Target, nuclear transport factor 2 from Giardia intestinalis: MDPNSLASSFVQHYYSNFCNQATRANVLSLYSPTAQMIFNGTHCRGIEAIQQQLERMSFKTVNIPNPTISAMDLGGRYLVKVSGLLSIDDSNQPIGFAHVFVLGSNNGSFYIEGEIFSFAIN

Starting binder, a nanobody (VHH): QVQLVESGGGVVQPGRSLRLSCAASGFTFSSYYMGWYRQAPGKQRELVASIIGKDVPINYADSVKGRFTISRDNSKNTMYLQMNSLKPEDTAVYYCARLLPQFSPGGPKADYWGQGTQVTVSS

Structure prediction before any mutation:
Amino acid sequence: MDPNSLASSFVQHYYSNFCNQATRANVLSLYSPTAQMIFNGTHCRGIEAIQQQLERMSFKTVNIPNPTISAMDLGGRYLVKVSGLLSIDDSNQPIGFAHVFVLGSNNGSFYIEGEIFSFAIN
Amino acid sequence: QVQLVESGGGVVQPGRSLRLSCAASGFTFSSYYMGWYRQAPGKQRELVASIIGKDVPINYADSVKGRFTISRDNSKNTMYLQMNSLKPEDTAVYYCARLLPQFSPGGPKADYWGQGTQVTVSS
């Protein structure tokens, strides 16, 4: 499977759960026990901290039409960058964002080692 | 050494309840994705329910939804399966498992298993 196909499949799966508050916590099973998340500058280390951060996200829905996905194979790890515009809840004011994952792999299975999400600035 | 020890199995009549426990040791329990599996005679082992973090259920098999509840207490290094409205089809050996984090079409994989506890639902 080429890096771009993997990244598209992973991103679709992640967002299908993340973008709805009712299913957002389901993404937790994708993180390694020692994973790190940076969400708009806030650092979370490990599953319980990441869970708390996800629970603090008060927005109910996120809509990300036409995200741009780039992937880089780093010899057993994958860097995945997602960028574009998102809309939260009923807002019609889209916001620019960047979302980066570092995926580890083991025997063709993948998991999140690291993640950075930020609203795009400059 | 990673150890997972199940308890709470037994013989019960249809419609009754049982609560299974899995005592975990040898690893940082709160950091790991965990699950209950079952294996009926002549069948393959199947995932019943899975849980992660501070008591966040992830999956339930369709056949147990609404009847079984998975939970965990990280302060006691223990996972539970509350099994209500038991049916003869629930008869199986139930296994505690430690799960790997994965994005995979085949579902989660276990890297450690308990010895299992028998649940028998019969008149």
């Amino acid at each position: 499977m080429d890096p771009n196909s993997l990244a598209s499949s992973f991103v679709q799966h992640y967002y299908s759960n993340f973008c709805n508050q009712a299913t957002r916590a389901n993404v937790l099973s994708l993180y390694s026990p020692t994973a790190q998340m940076i969400f708009n500058g806030t650092h979370c280390r490990g599953i319980e901290a990441i869970q708390q951060q996800l629970e603090r996200m008060s927005f109910k829905t996120v809509n990300i039409p036409n995200p741009t996905i780039s992937a880089m194979d780093l010899g057993g790890r994958y860097l995945v960058k997602v960028s574009g515009l998102l809309s939260i809840d009923d807002s019609n004011q889209p916001i620019g964002f960047a979302h980066v994952f570092v995926l580890g792999s083991n025997n063709g299975s993948f998991y999140i080692e690291g993640e950075i999400f930020s609203f795009a600035i400059n | 050494q990673v150890q997972l020890v199940e308890s709470g199995g037994g013989v019960v009549q249809p419609g009754r309840s049982l609560r299974l426990s899995c005592a975990a040791s040898g690893f940082t329990f709160s950091s790991y994705y965990m699950g209950w599996y079952r294996q009926a005679p002549g069948k393959q082992r199947e995932l019943v329910a899975s849980i992660i973090g501070k008591d966040v259920p992830i999956n339930y098999a369709d056949s147990v939804k609404g009847r079984f509840t998975i939970s965990r207490d990280n302060s006691k290094n223990t996972m539970y399966l509350q099994m209500n409205s038991l049916k003869p089809e629930d008869t199986a050996v139930y296994y505690c498992a430690r799960l790997l984090p994965q994005f995979s079409p085949g579902g989660p994989k276990a890297d450690y298993w308990g010895q299992g506890t028998q649940v028998t639902v019969s008149s």

Numbering is sequential along each chain, with no antibody scheme. Every structure here is computed, and the effect of each mutation is likewise predicted rather than measured.

The site spans target helices, loops and a strand. The binder's CDR1 lies against target S29 and P33, and CDR2 meets target N26, L28, I47 and Q51. CDR3 pairs with the backbone of target F110 and reaches the helix bearing S9, F10 and H13. The starting design is the first incumbent.

## Round 1

G53S+K54P ranks far worse than the incumbent. In CDR2, G53 grazes target I47 and Q51, and the K54 backbone hydrogen-bonds to that glutamine. The variant has no reliable pose. Losing glycine's flexibility or adding proline's constraint may distort the loop.

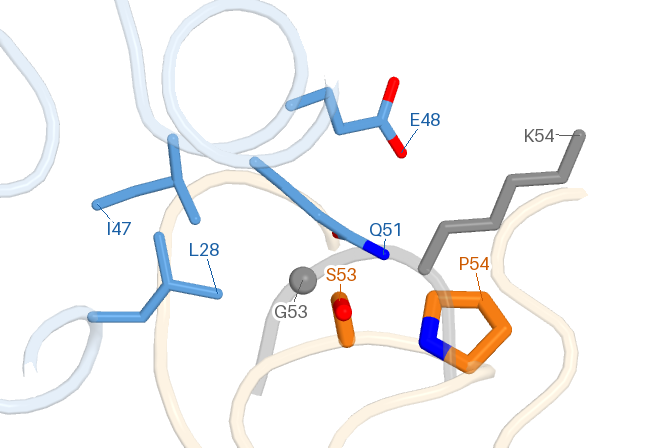
G53S+K54P laid onto the incumbent's pose, with old side chains gray, new ones orange, and target L28, I47, E48 and Q51 blue. Only one of the repeated predictions is pictured each time, with dashes for its possible hydrogen bonds; the description keeps to bonds found in a majority of the models.

## Round 2

With P101Y+F103D, computed binding drops sharply. In CDR3, P101 rests on target Y31, S32 and Y111, and F103 on target S9, F10 and H13. The new contacts cannot be trusted, but tyrosine may be too bulky for the first site, or a charged aspartate ill suited to the second.

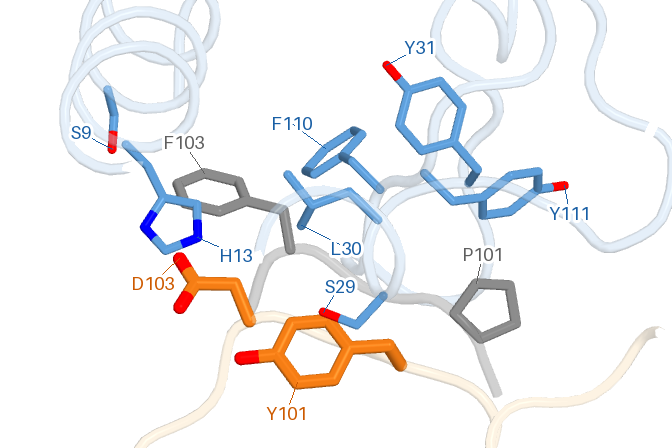
P101Y+F103D laid onto the incumbent's pose, near target S9, H13, Y31 and Y111.

## Round 3

K54N+Q102P is predicted to impair binding severely. Binder K54 bonds to target Q51, while Q102 makes a backbone-to-backbone hydrogen bond with target S29 and also bonds to target S109. No dependable complex emerges. Proline, rigid and without an amide hydrogen, could disrupt CDR3, though K54N may contribute.

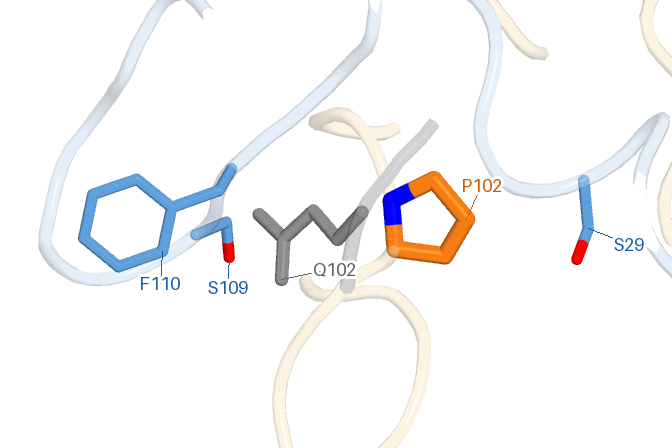
Q102P beside target S29, S109 and F110.

## Round 4

Predicted binding is much weaker with I58Q+F103I. Binder I58, in CDR2, touches target N26, and the F103 ring lies against the target's first helix. The variant's placement is uncertain. Branched isoleucine may be a poor substitute for a flat ring, but the mutations are not separated.

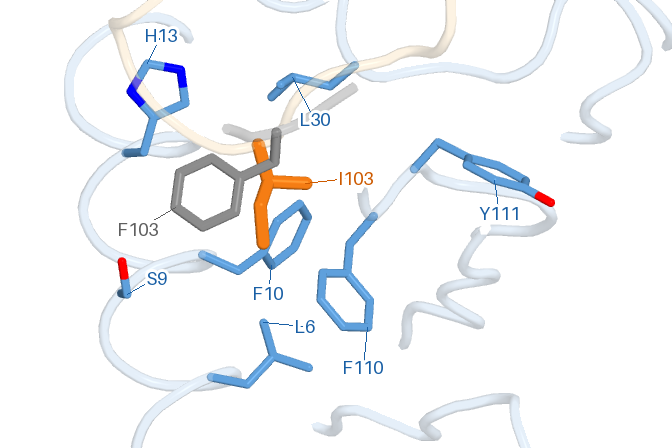
F103I among target L6, S9, F10, H13 and F110.

## Round 5

The predicted effect of S31A+K109R is positive, and the pair is carried forward. In CDR1, S31 only brushes target P33 and I47, whereas A31 settles against the proline. In CDR3, K109 hardly reaches target S109, whereas R109 hydrogen-bonds to it and to the backbone of target N107. Either a better nonpolar fit or arginine's extra donors could account for the gain.

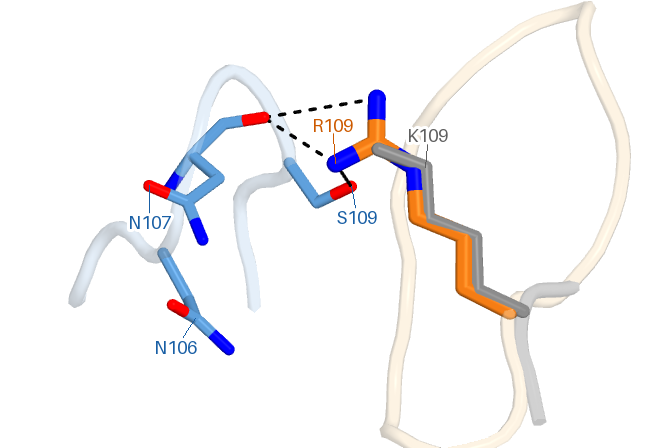
Binder K109R beside target N106, N107 and S109.

## Round 6

I52V+K54T sends computed binding steeply down. In CDR2, I52 contacts target L28 and I47, and K54 bonds to target Q51. The variant finds no reliable pose. Valine is only a little shorter and threonine could keep a backbone bond, so the contacts do not explain so large a loss.

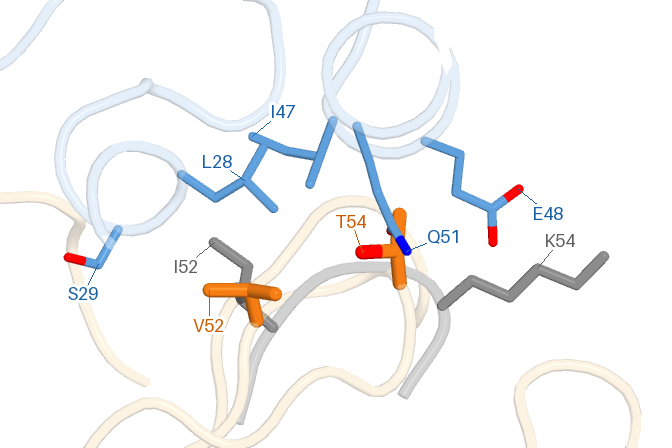
I52V+K54T laid onto the incumbent's pose, near target L28, I47, E48 and Q51.

## Round 7

I52V+I58L ranks worse. Binder V52 keeps target L28 but loses I47. Binder L58 leans on target S29, where I58 only skims A25, N26 and S29. The lost hydrophobic contact may matter in this background, although neither mutation is tested alone.

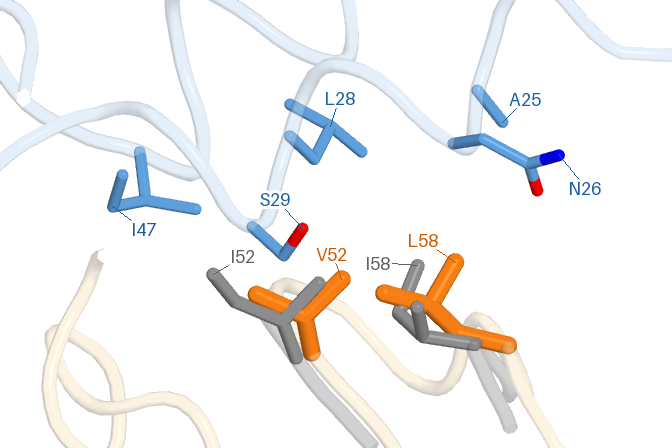
I52V+I58L with target A25, N26, L28, S29 and I47.

## Round 8

Y33R+I52V is predicted to improve binding and becomes the incumbent. In CDR1, R33 lies against target S29 as the tyrosine does, and V52 again holds target L28 without I47. Since I52V also appears in two losing pairs, arginine is a plausible source of the gain, but no new contact explains it.

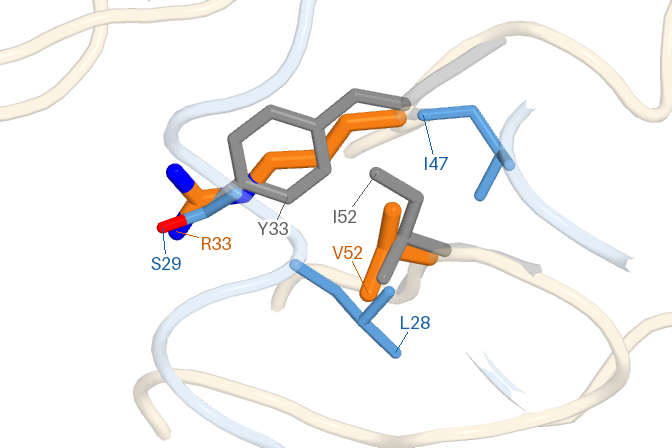
Y33R+I52V with target L28, S29 and I47.

## Round 9

R33V+L100S has a strongly negative predicted effect. Binder R33 contacts target S29, and L100 in CDR3 grazes target N106. The variant cannot be placed with confidence. Valine may be too short to reach the serine, or leucine may be needed to support the loop.

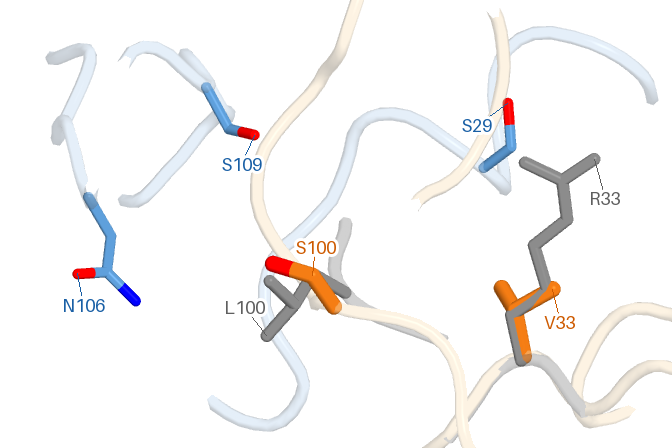
R33V+L100S laid onto the incumbent's pose, near target S29, N106 and S109.

## Round 10

With V52M+G53F, predicted binding is far weaker. Binder V52 sits on target L28, with G53 close to target I47 and Q51. No credible pose results. Both replacements are larger, which suggests crowding between CDR2 and the target helices.

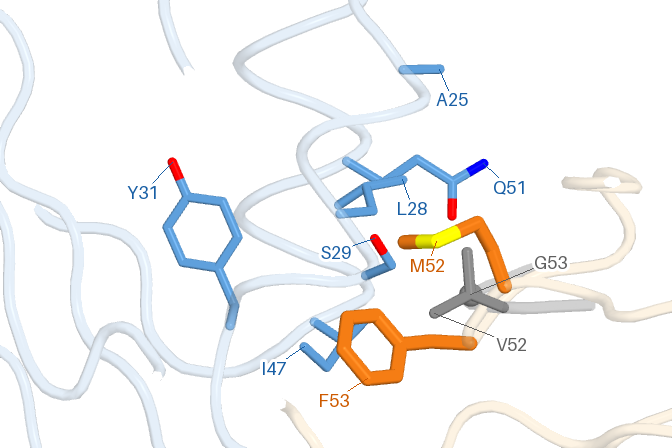
V52M+G53F laid onto the incumbent's pose, near target L28, Y31, I47 and Q51.

## Round 11

R33Y+F103I ranks far worse. Binder R33 touches target S29, and F103 now nestles among target L6, S9, F10, H13 and F110. The variant's contacts are unresolved. A second loss involving F103I points toward the ring, though restoring tyrosine also undoes part of round 8.

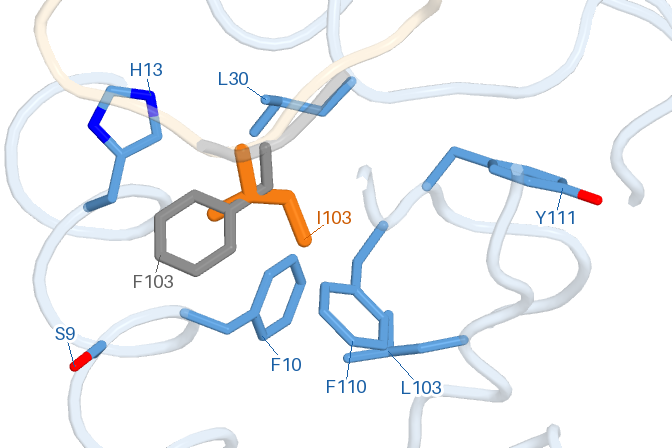
F103I among target S9, F10, H13, L30 and F110.

## Round 12

Computed binding falls a long way with A31I+R109S. Binder I31 retains alanine's contact with target P33. The new serine, however, has no stable contact, giving up arginine's hydrogen bonds to target S109 and the backbone of N106 and N107. Binder F103 also loses target L6. The missing hydrogen bonds seem the likeliest cause.

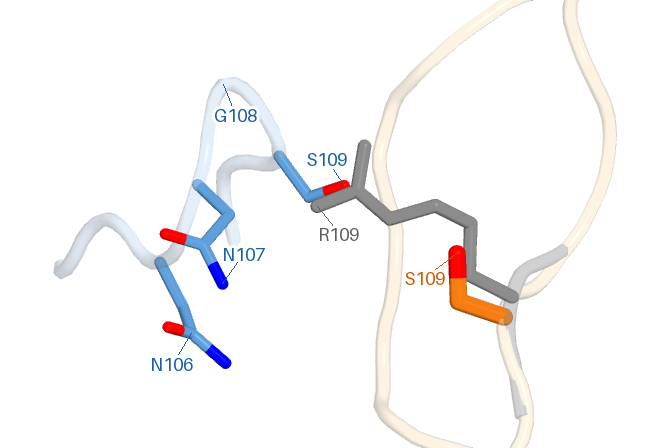
Binder R109S beside target N106, N107, G108 and S109.

## Round 13

L100G+P108L is predicted to impair binding greatly. Binder L100 only brushes target N106, and P108 has no lasting target contact, so direct contacts explain little. The variant lacks a trustworthy pose, perhaps because adding glycine and removing proline loosens CDR3.

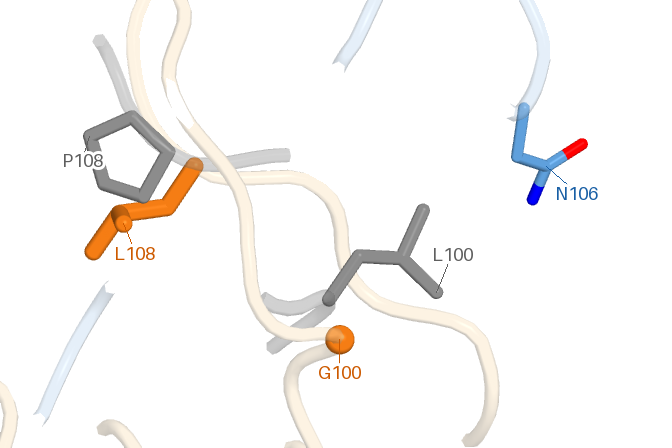
L100G+P108L with target N106.

## Round 14

Computed binding goes up with K54T+I58L, and both mutations are kept. T54 preserves the backbone bond to target Q51, and L58 the contact with target N26. Nearby, binder V56 gains target A25, and binder D55 gains a hydrogen bond to target Q51 while approaching the like-charged target E55.

CDR2 appears to settle differently. Each mutation loses when paired with I52V in rounds 6 and 7, before R33 is present, so their value seems to depend on context.

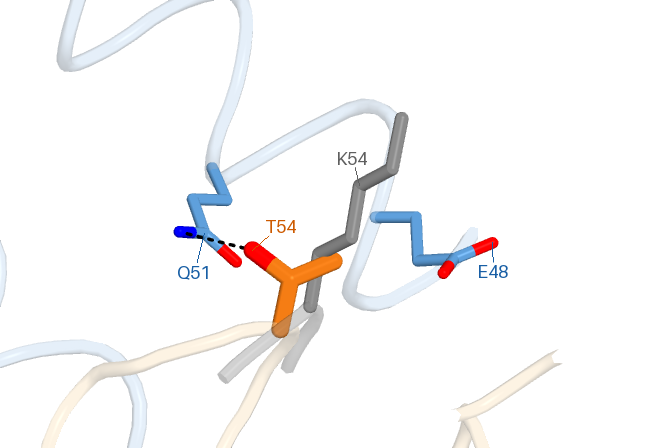
K54T beside target E48 and Q51.

## Round 15

The predicted effect of A31Y+V56A is strongly negative. Binder A31 rests on target P33, and V56 on target A25. The variant has no convincing placement. Tyrosine may overfill the space beside the proline, and alanine may remove useful CDR2 packing.

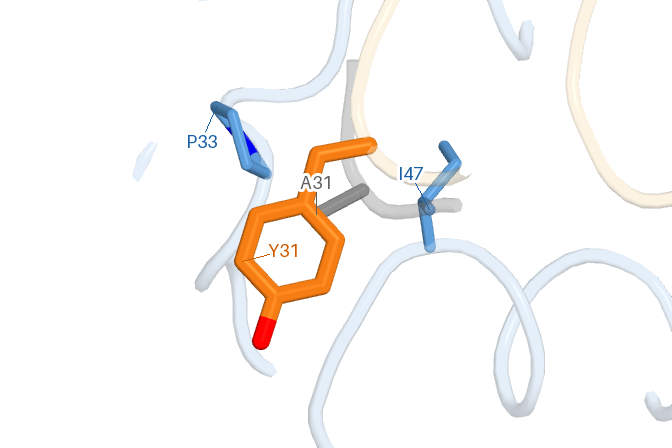
Binder A31Y beside target P33 and I47.

## Round 16

P57A+S104G makes predicted binding stronger and takes over as the incumbent. Binder position 57 has no steady target contact before or after. G104 gives up the serine's contact with target S109, while binder V56 gains target L28. The benefit may be indirect, with added backbone freedom letting CDR2 or CDR3 adjust.

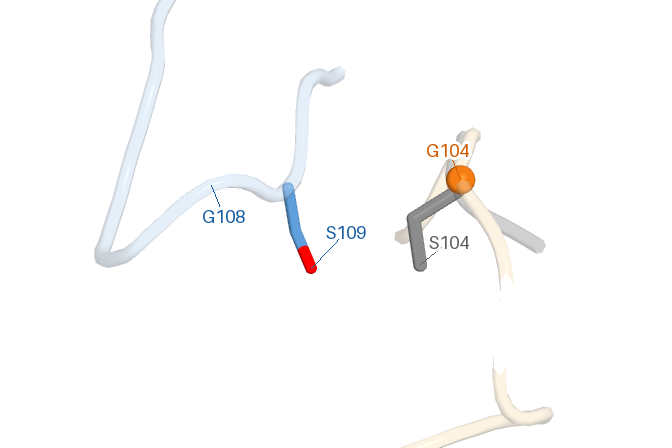
S104G beside target G108 and S109.

## Round 17

G53F+F103L ranks far worse. Binder G53 lies near target I47 and Q51, and F103 sits between the target's first helix and F110. No reliable pose remains. Crowding at 53 and loss of the ring at 103 both fit earlier rounds, and this pair cannot distinguish them.

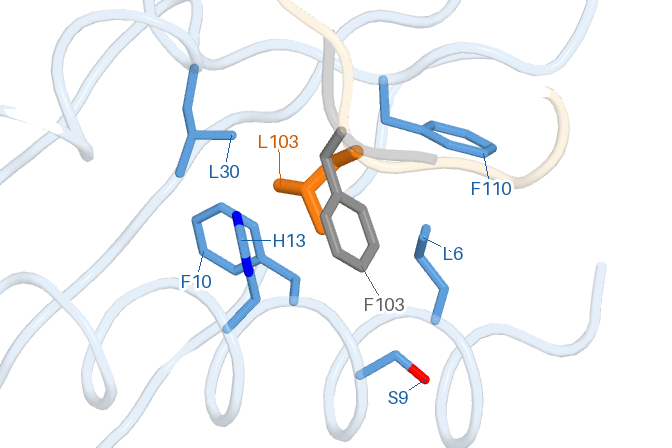
F103L among target L6, S9, F10, H13, L30 and F110.

## Final design

The round 16 incumbent is the best overall. It carries S31A+Y33R+I52V+K54T+P57A+I58L+S104G+K109R, ranks far better than the start, and has a confidently predicted interface.

Final sequence: QVQLVESGGGVVQPGRSLRLSCAASGFTFSAYRMGWYRQAPGKQRELVASIVGTDVALNYADSVKGRFTISRDNSKNTMYLQMNSLKPEDTAVYYCARLLPQFGPGGPRADYWGQGTQVTVSS

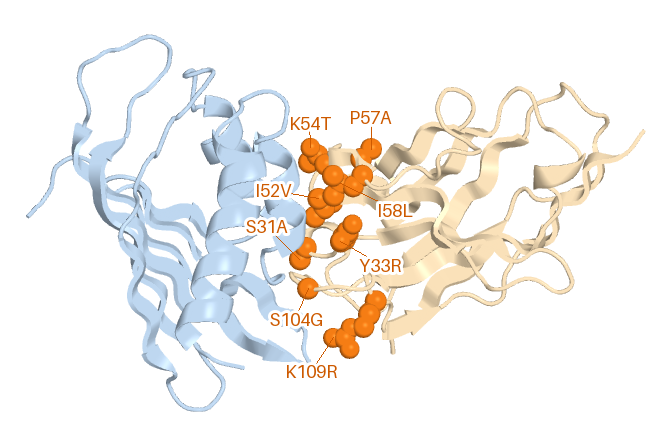
The final complex, with the target pale blue, the binder pale orange, and side chains that differ from the start as orange spheres.

## What this target wants

The predictions favor a CDR3 with phenylalanine at 103, packed among target L6, S9, F10, H13 and F110, and arginine at 109, bonding to target N106 and S109. Binder P101 covers the target loop from Y31 to P33, while the backbones of binder Q102 and F103 pair with target S29 and F110.

In CDR1 they favor a small alanine at 31 against target P33 and arginine at 33 against target S29. In CDR2 they favor modest aliphatic side chains at 52, 56 and 58 over target A25, N26 and L28, glycine at 53, and polar T54 and D55 facing target Q51.

The predictions argue against aliphatic or charged replacements for binder F103, a side chain at 53, bulk at 31, a short residue at 109, and proline at 54 or 102. Every mutation is tested in a pair, so these preferences are inferences, and a mutation that loses in one combination can belong to a better design in another.